The target was a DUF4873 domain-containing protein from an Acidimicrobiia bacterium: MSYQGYVRVIGEGGNILDVVEASLGAIDHPGHRWGGTMIVWSGGALDGKTMMVDLEVPGSFRAPALILPGPVSGKQRQVSVLGSGDSPFGS

The starting binder was a nanobody, numbered here sequentially along its chain: QVQLQESGGGLVQAGGSLRLSCAASGNKNALRSAGWYRQAPGKEREFVAAILPDDSTYYADSVKGRFTISRDNAKNTVYLQMNSLKPEDTAVYYCASKTTGYWGQGTQVTVSS

The site lay mainly on strands bearing the target's Y6, R8, D18, V19 and W41, with I16 and K75 in loops. It offered aromatic and aliphatic surface interspersed with charges, which the nanobody met with both its CDRs and its framework. All structures and binding effects described here were computed, not measured. Each round edited the template, meaning the best design up to that point.

## Round 1

L52->F in CDR2 came with T100->A and G101->R in CDR3. L52 had rested against the target's Y6, while T100 and G101 had grazed its W41, and G101 also its K75. The variant ranked far lower. It yielded no reliable pose, so no contacts could explain the result or single out an edit.

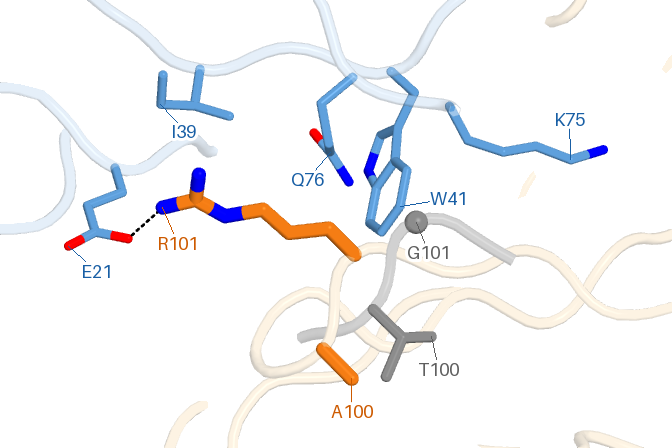
G101->R and T100->A near the target's W41, K75 and Q76, with old side chains gray, new ones orange and target residues blue. Here and below, any dashes link polar atoms that lie close in one sampled model; the text goes by what most predictions agree on, which may be fewer bonds.

## Round 2

L52->R, K98->Y and G101->N were tried together. K98, in CDR3, had formed a salt bridge with the target's D18, hydrogen-bonded to its V19 backbone and lain against W41. Binding was predicted to weaken sharply, and the pose was uncertain. Tyrosine could not have kept the salt bridge, though the other edits may also have mattered.

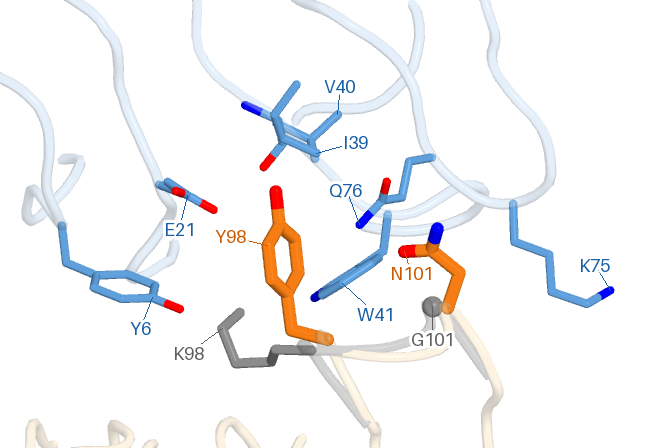
K98->Y and G101->N, laid onto the earlier pose, near the target's E21, W41 and K75.

## Round 3

P53->H in CDR2 joined K98->R and T100->S. P53 had only brushed the target's Y6, whereas K98 held the bridge to D18. This design ranked lower, again without a dependable pose. Arginine preserved the charge, so either its shape or the accompanying edits presumably accounted for the loss.

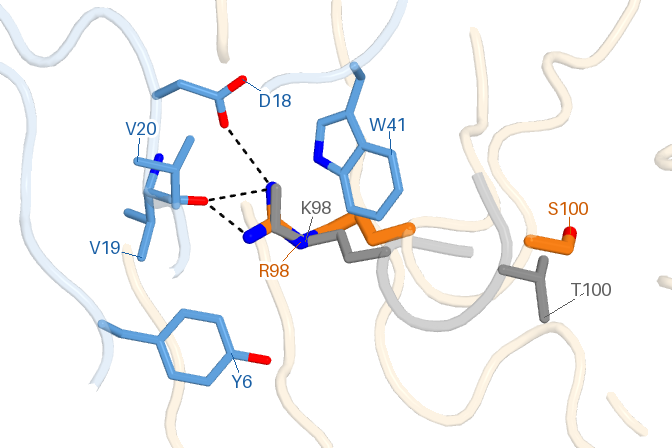
K98->R and T100->S near the target's D18, V19 and W41.

## Round 4

Y58->H changed a CDR2 tyrosine that had lain against the target's R8 and V19. The edit was predicted to strengthen binding greatly, and the design became the template. H58 kept the V19 contact and hydrogen-bonded to R8, as a neutral imidazole can by accepting from arginine. The binder's L52 now reached V19 and its P53 settled against Y6, suggesting that the smaller ring let CDR2 sit closer.

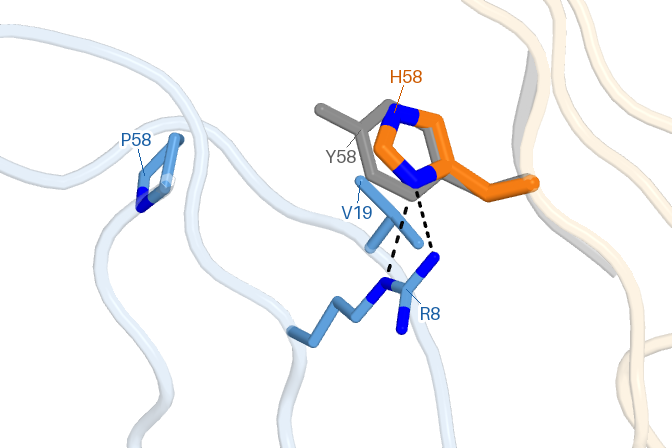
Y58->H beside the target's R8 and V19.

## Round 5

S33->W in CDR1 was paired with Y59->H in CDR2. S33 had hydrogen-bonded to the target's Y6 in the starting design, and Y59 had skimmed I16. The ranking was essentially unchanged, and the template stayed. W33 spread over Y6, V19, V20 and E21, and the binder's A96 met W41, but its W103 lost the target's G43 and G44. Gains and losses may have cancelled.

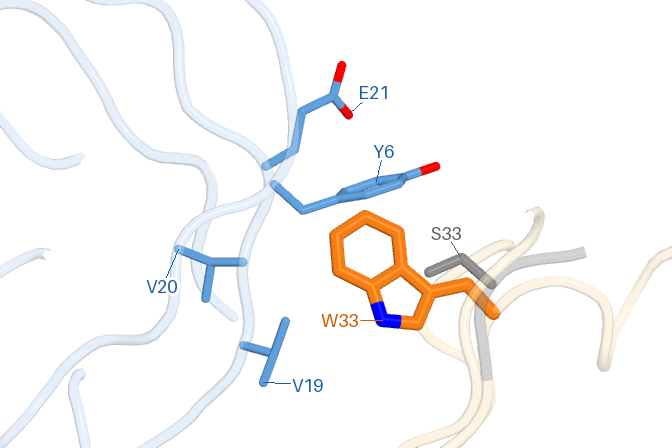
S33->W with the target's Y6, V19, V20 and E21.

## Round 6

H58->R removed the ring that bonded to the target's R8 and touched V19, while T99->V altered a CDR3 residue with no lasting contact. The pair ranked far lower and gave no trustworthy pose. An arginine facing R8 would bring like charges together, a plausible but unisolated cause.

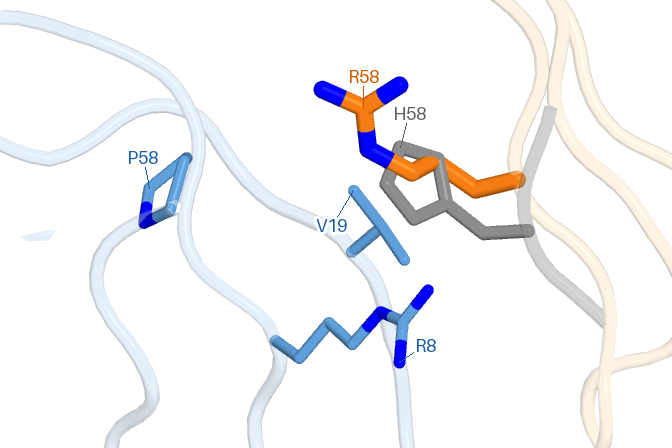
H58->R near the target's R8 and V19.

## Round 7

S33->W returned, now with G101->P, replacing the serine near the target's Y6 and the glycine that grazed W41 and K75. Predicted binding strengthened, and both edits entered the template. W33 again covered Y6, V19, V20 and E21, while P101 lay against W41 and Q76. The binder's Y37 gained a hydrogen bond to W41, although its W103 lost one to the target's S42 backbone. Proline may have stiffened CDR3 while offering the indole a nonpolar ring, but neither edit was tested alone here.

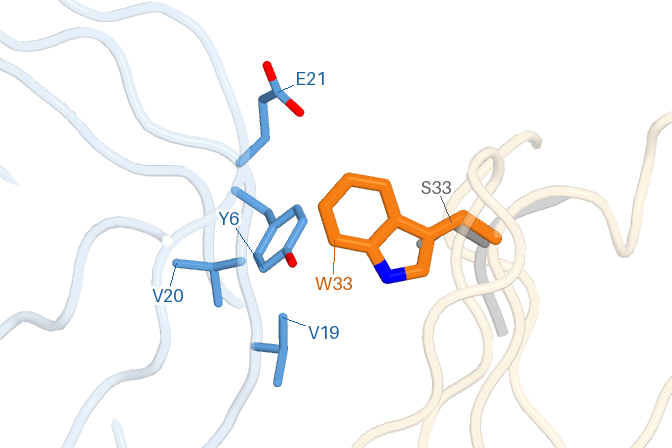
S33->W against the target's Y6, V19, V20 and E21.

## Round 8

Y59->W and S97->V enlarged residues that had only light contact with the target's I16 and W41, respectively. The result ranked far lower. Both new side chains stayed peripheral, but the binder's K98 lost its hydrogen bond to the V19 backbone. A branched valine next door may have displaced the lysine, though W59 could not be excluded.

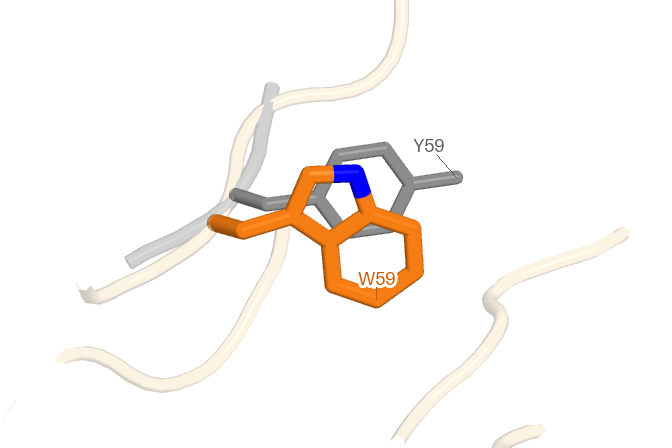
Y59->W, with no target residue close enough to be drawn.

## Round 9

A96->V enlarged a CDR3 alanine that sat against the target's W41. This was predicted to weaken binding. V96 still touched W41, and the binder's D61 picked up the target's N15, but its Y102 lost K75. The space probably suited a methyl group, with anything wider nudging the loop aside.

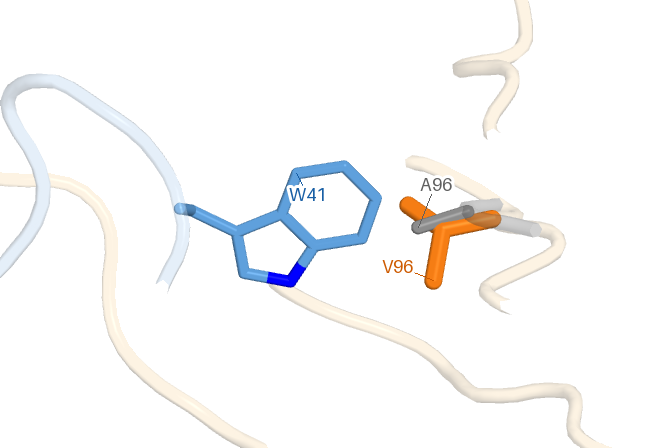
A96->V beside the target's W41.

## Round 10

Y59->M, T99->S and Y102->H came together. Y59 had skimmed the target's I16, T99 had no persistent partner, and Y102 in CDR3 had leaned on K75. The design ranked higher and became the template, carrying all three edits. H102 hydrogen-bonded to K75, while M59 and S99 added no contacts. Histidine accepting a bond from a basic residue, as at position 58, was the visible explanation, although the credit could not be divided.

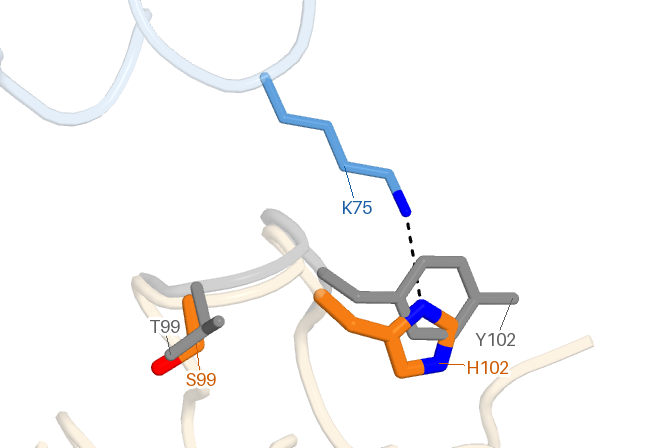
Y102->H and T99->S, with the target's K75.

## Round 11

S97->A and P101->S replaced the serine that brushed the target's W41 and the proline that lay against W41 and Q76. Predicted binding weakened greatly. S101 hydrogen-bonded to Q76 but left W41, and a salt bridge from the binder's E44 to the target's K49 did not rescue the design. Losing the proline's packing and rigidity may have been costly, as may losing the S97 hydroxyl.

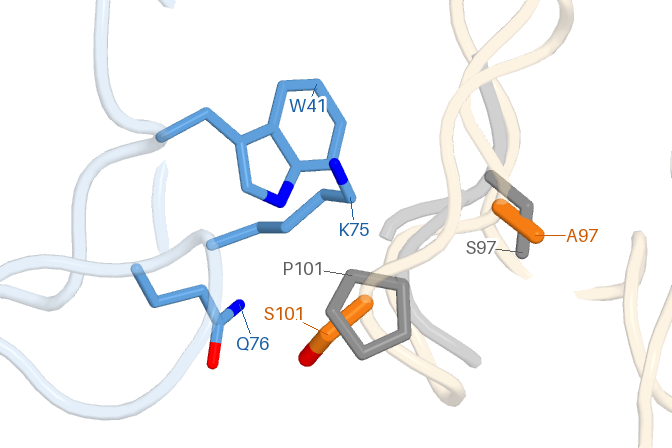
P101->S and S97->A near the target's W41, K75 and Q76.

## Round 12

L52->F and S97->R added bulk where leucine had touched the target's Y6 and V19 and serine had grazed W41. The variant ranked far lower, with no credible pose. Crowding at either position was possible, but there were no contacts to show it.

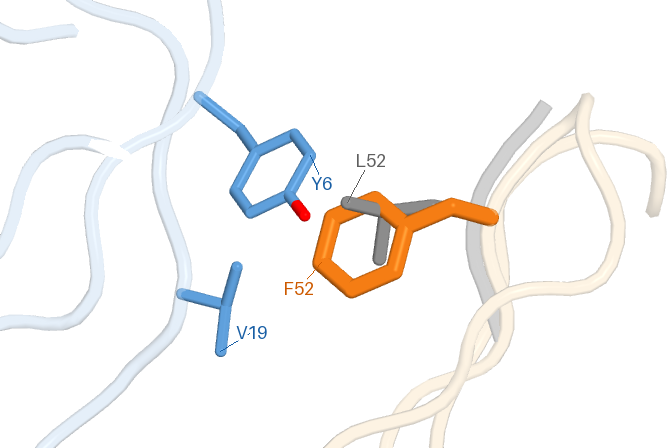
L52->F, laid onto the earlier pose, near the target's Y6 and V19.

## Round 13

W33->S and M59->Y restored starting residues, removing the indole from the target's Y6, V19, V20 and E21 and the methionine from near I16. A large weakening of binding was predicted. S33 found no steady partner, not even Y6, and the binder's K98 came away from W41. The uncovered strand surface was a likely cause, though Y59 may have contributed.

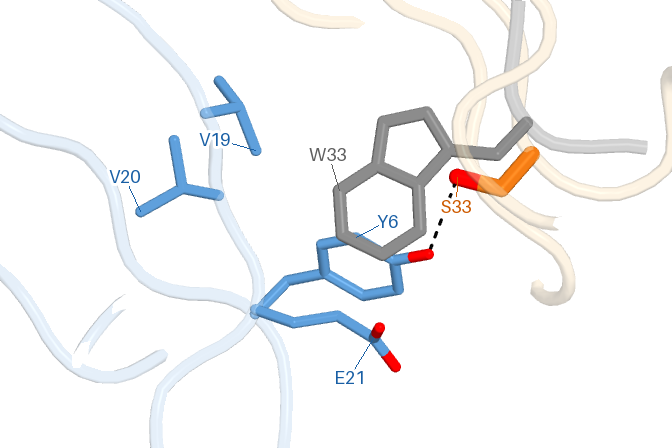
W33->S near the target's Y6, V19, V20 and E21.

## Round 14

H58->Y, K98->R and H102->Y changed the residues bonded to the target's R8, D18 and K75, respectively. This combination ranked far lower. Both tyrosines made contact without the histidines' hydrogen bonds. R98 kept the lysine's interactions and added bonds to the target's Q76 and I39 backbone, yet these did not save the design. Round 4 pointed to position 58 for at least part of the loss.

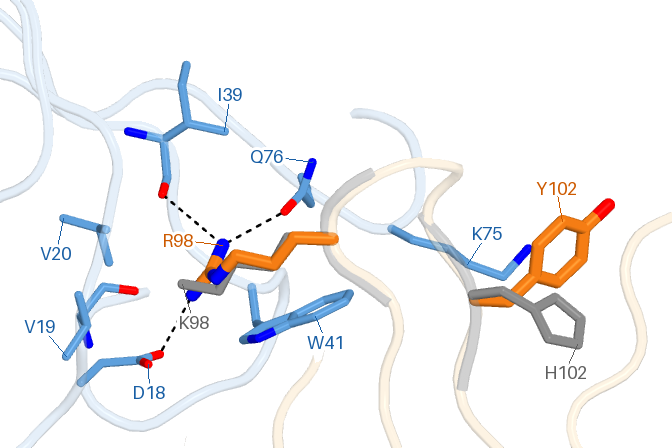
K98->R and H102->Y among the target's D18, V19, I39, W41, K75 and Q76.

## Round 15

H58->Y, M59->Y and P101->S were combined. H58 had engaged the target's Y6, R8 and V19, M59 had skimmed I16, and P101 had met W41 and Q76. The ranking fell steeply, and no pose could be trusted. Giving up useful contacts in both CDR2 and CDR3 would fit the earlier rounds.

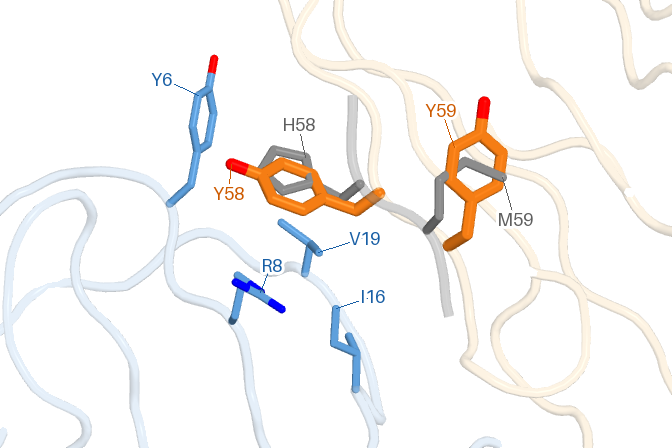
H58->Y and M59->Y near the target's Y6, R8, I16 and V19.

## Round 16

W33->A, made alone, removed the ring spanning the target's Y6, V19, V20 and E21. Binding was predicted to weaken. A33 reached only Y6, while the binder's H58 lost Y6 and its K98 lost W41. This isolated the tryptophan's value in this template, where it seemed both to cover the strands and to help seat other side chains.

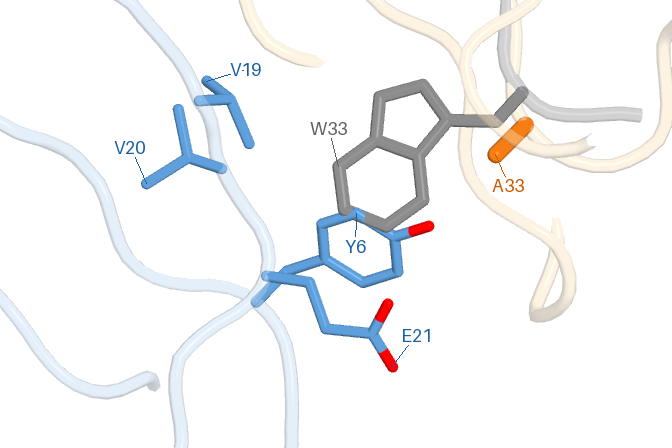
W33->A near the target's Y6, V19, V20 and E21.

## Round 17

M59->L exchanged the methionine at the fringe of the target's I16 for another nonpolar residue. The design ranked about level, and the template was kept. L59 made equally slight contact, suggesting that either side chain would serve.

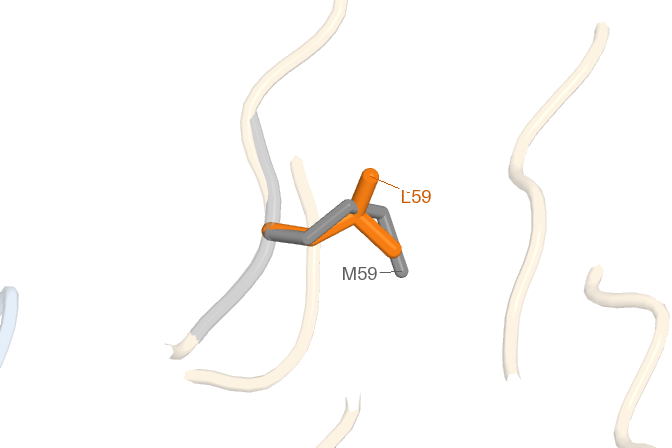
M59->L, with no target residue close enough to be drawn.

## What the target wanted

The best design came from round 10, carried S33->W, Y58->H, Y59->M, T99->S, G101->P and Y102->H, and ranked far above the start, with a confidently predicted interface: QVQLQESGGGLVQAGGSLRLSCAASGNKNALRWAGWYRQAPGKEREFVAAILPDDSTHMADSVKGRFTISRDNAKNTVYLQMNSLKPEDTAVYYCASKSTPHWGQGTQVTVSS

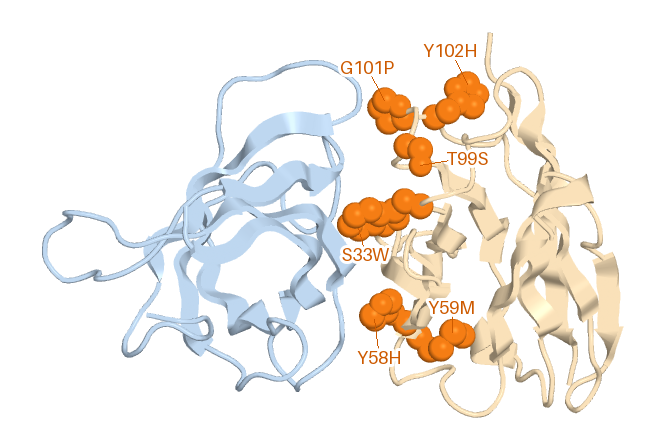
The whole final complex, target pale blue and binder pale orange, with side chains that differ from the start as orange spheres.

The predictions favored a broad aromatic at binder position 33 over the target's Y6 and V19 to E21, with leucine at 52 alongside. They favored histidine facing the basic residues, clearly at 58 opposite R8 and more tentatively at 102 opposite K75. The target's D18 was held by the binder's K98 and Y37, and the unedited framework F47 covered I16 to V19. The target's W41 was best surrounded by a small A96, a rigid P101, and Y37, K98 and W103. Position 59 accepted methionine or leucine.

The predictions most directly disfavored tyrosine at 58, alanine at 33 and valine at 96. Every variant altering L52, S97 or K98 also ranked lower, though always alongside other edits, so those residues seemed safest left alone.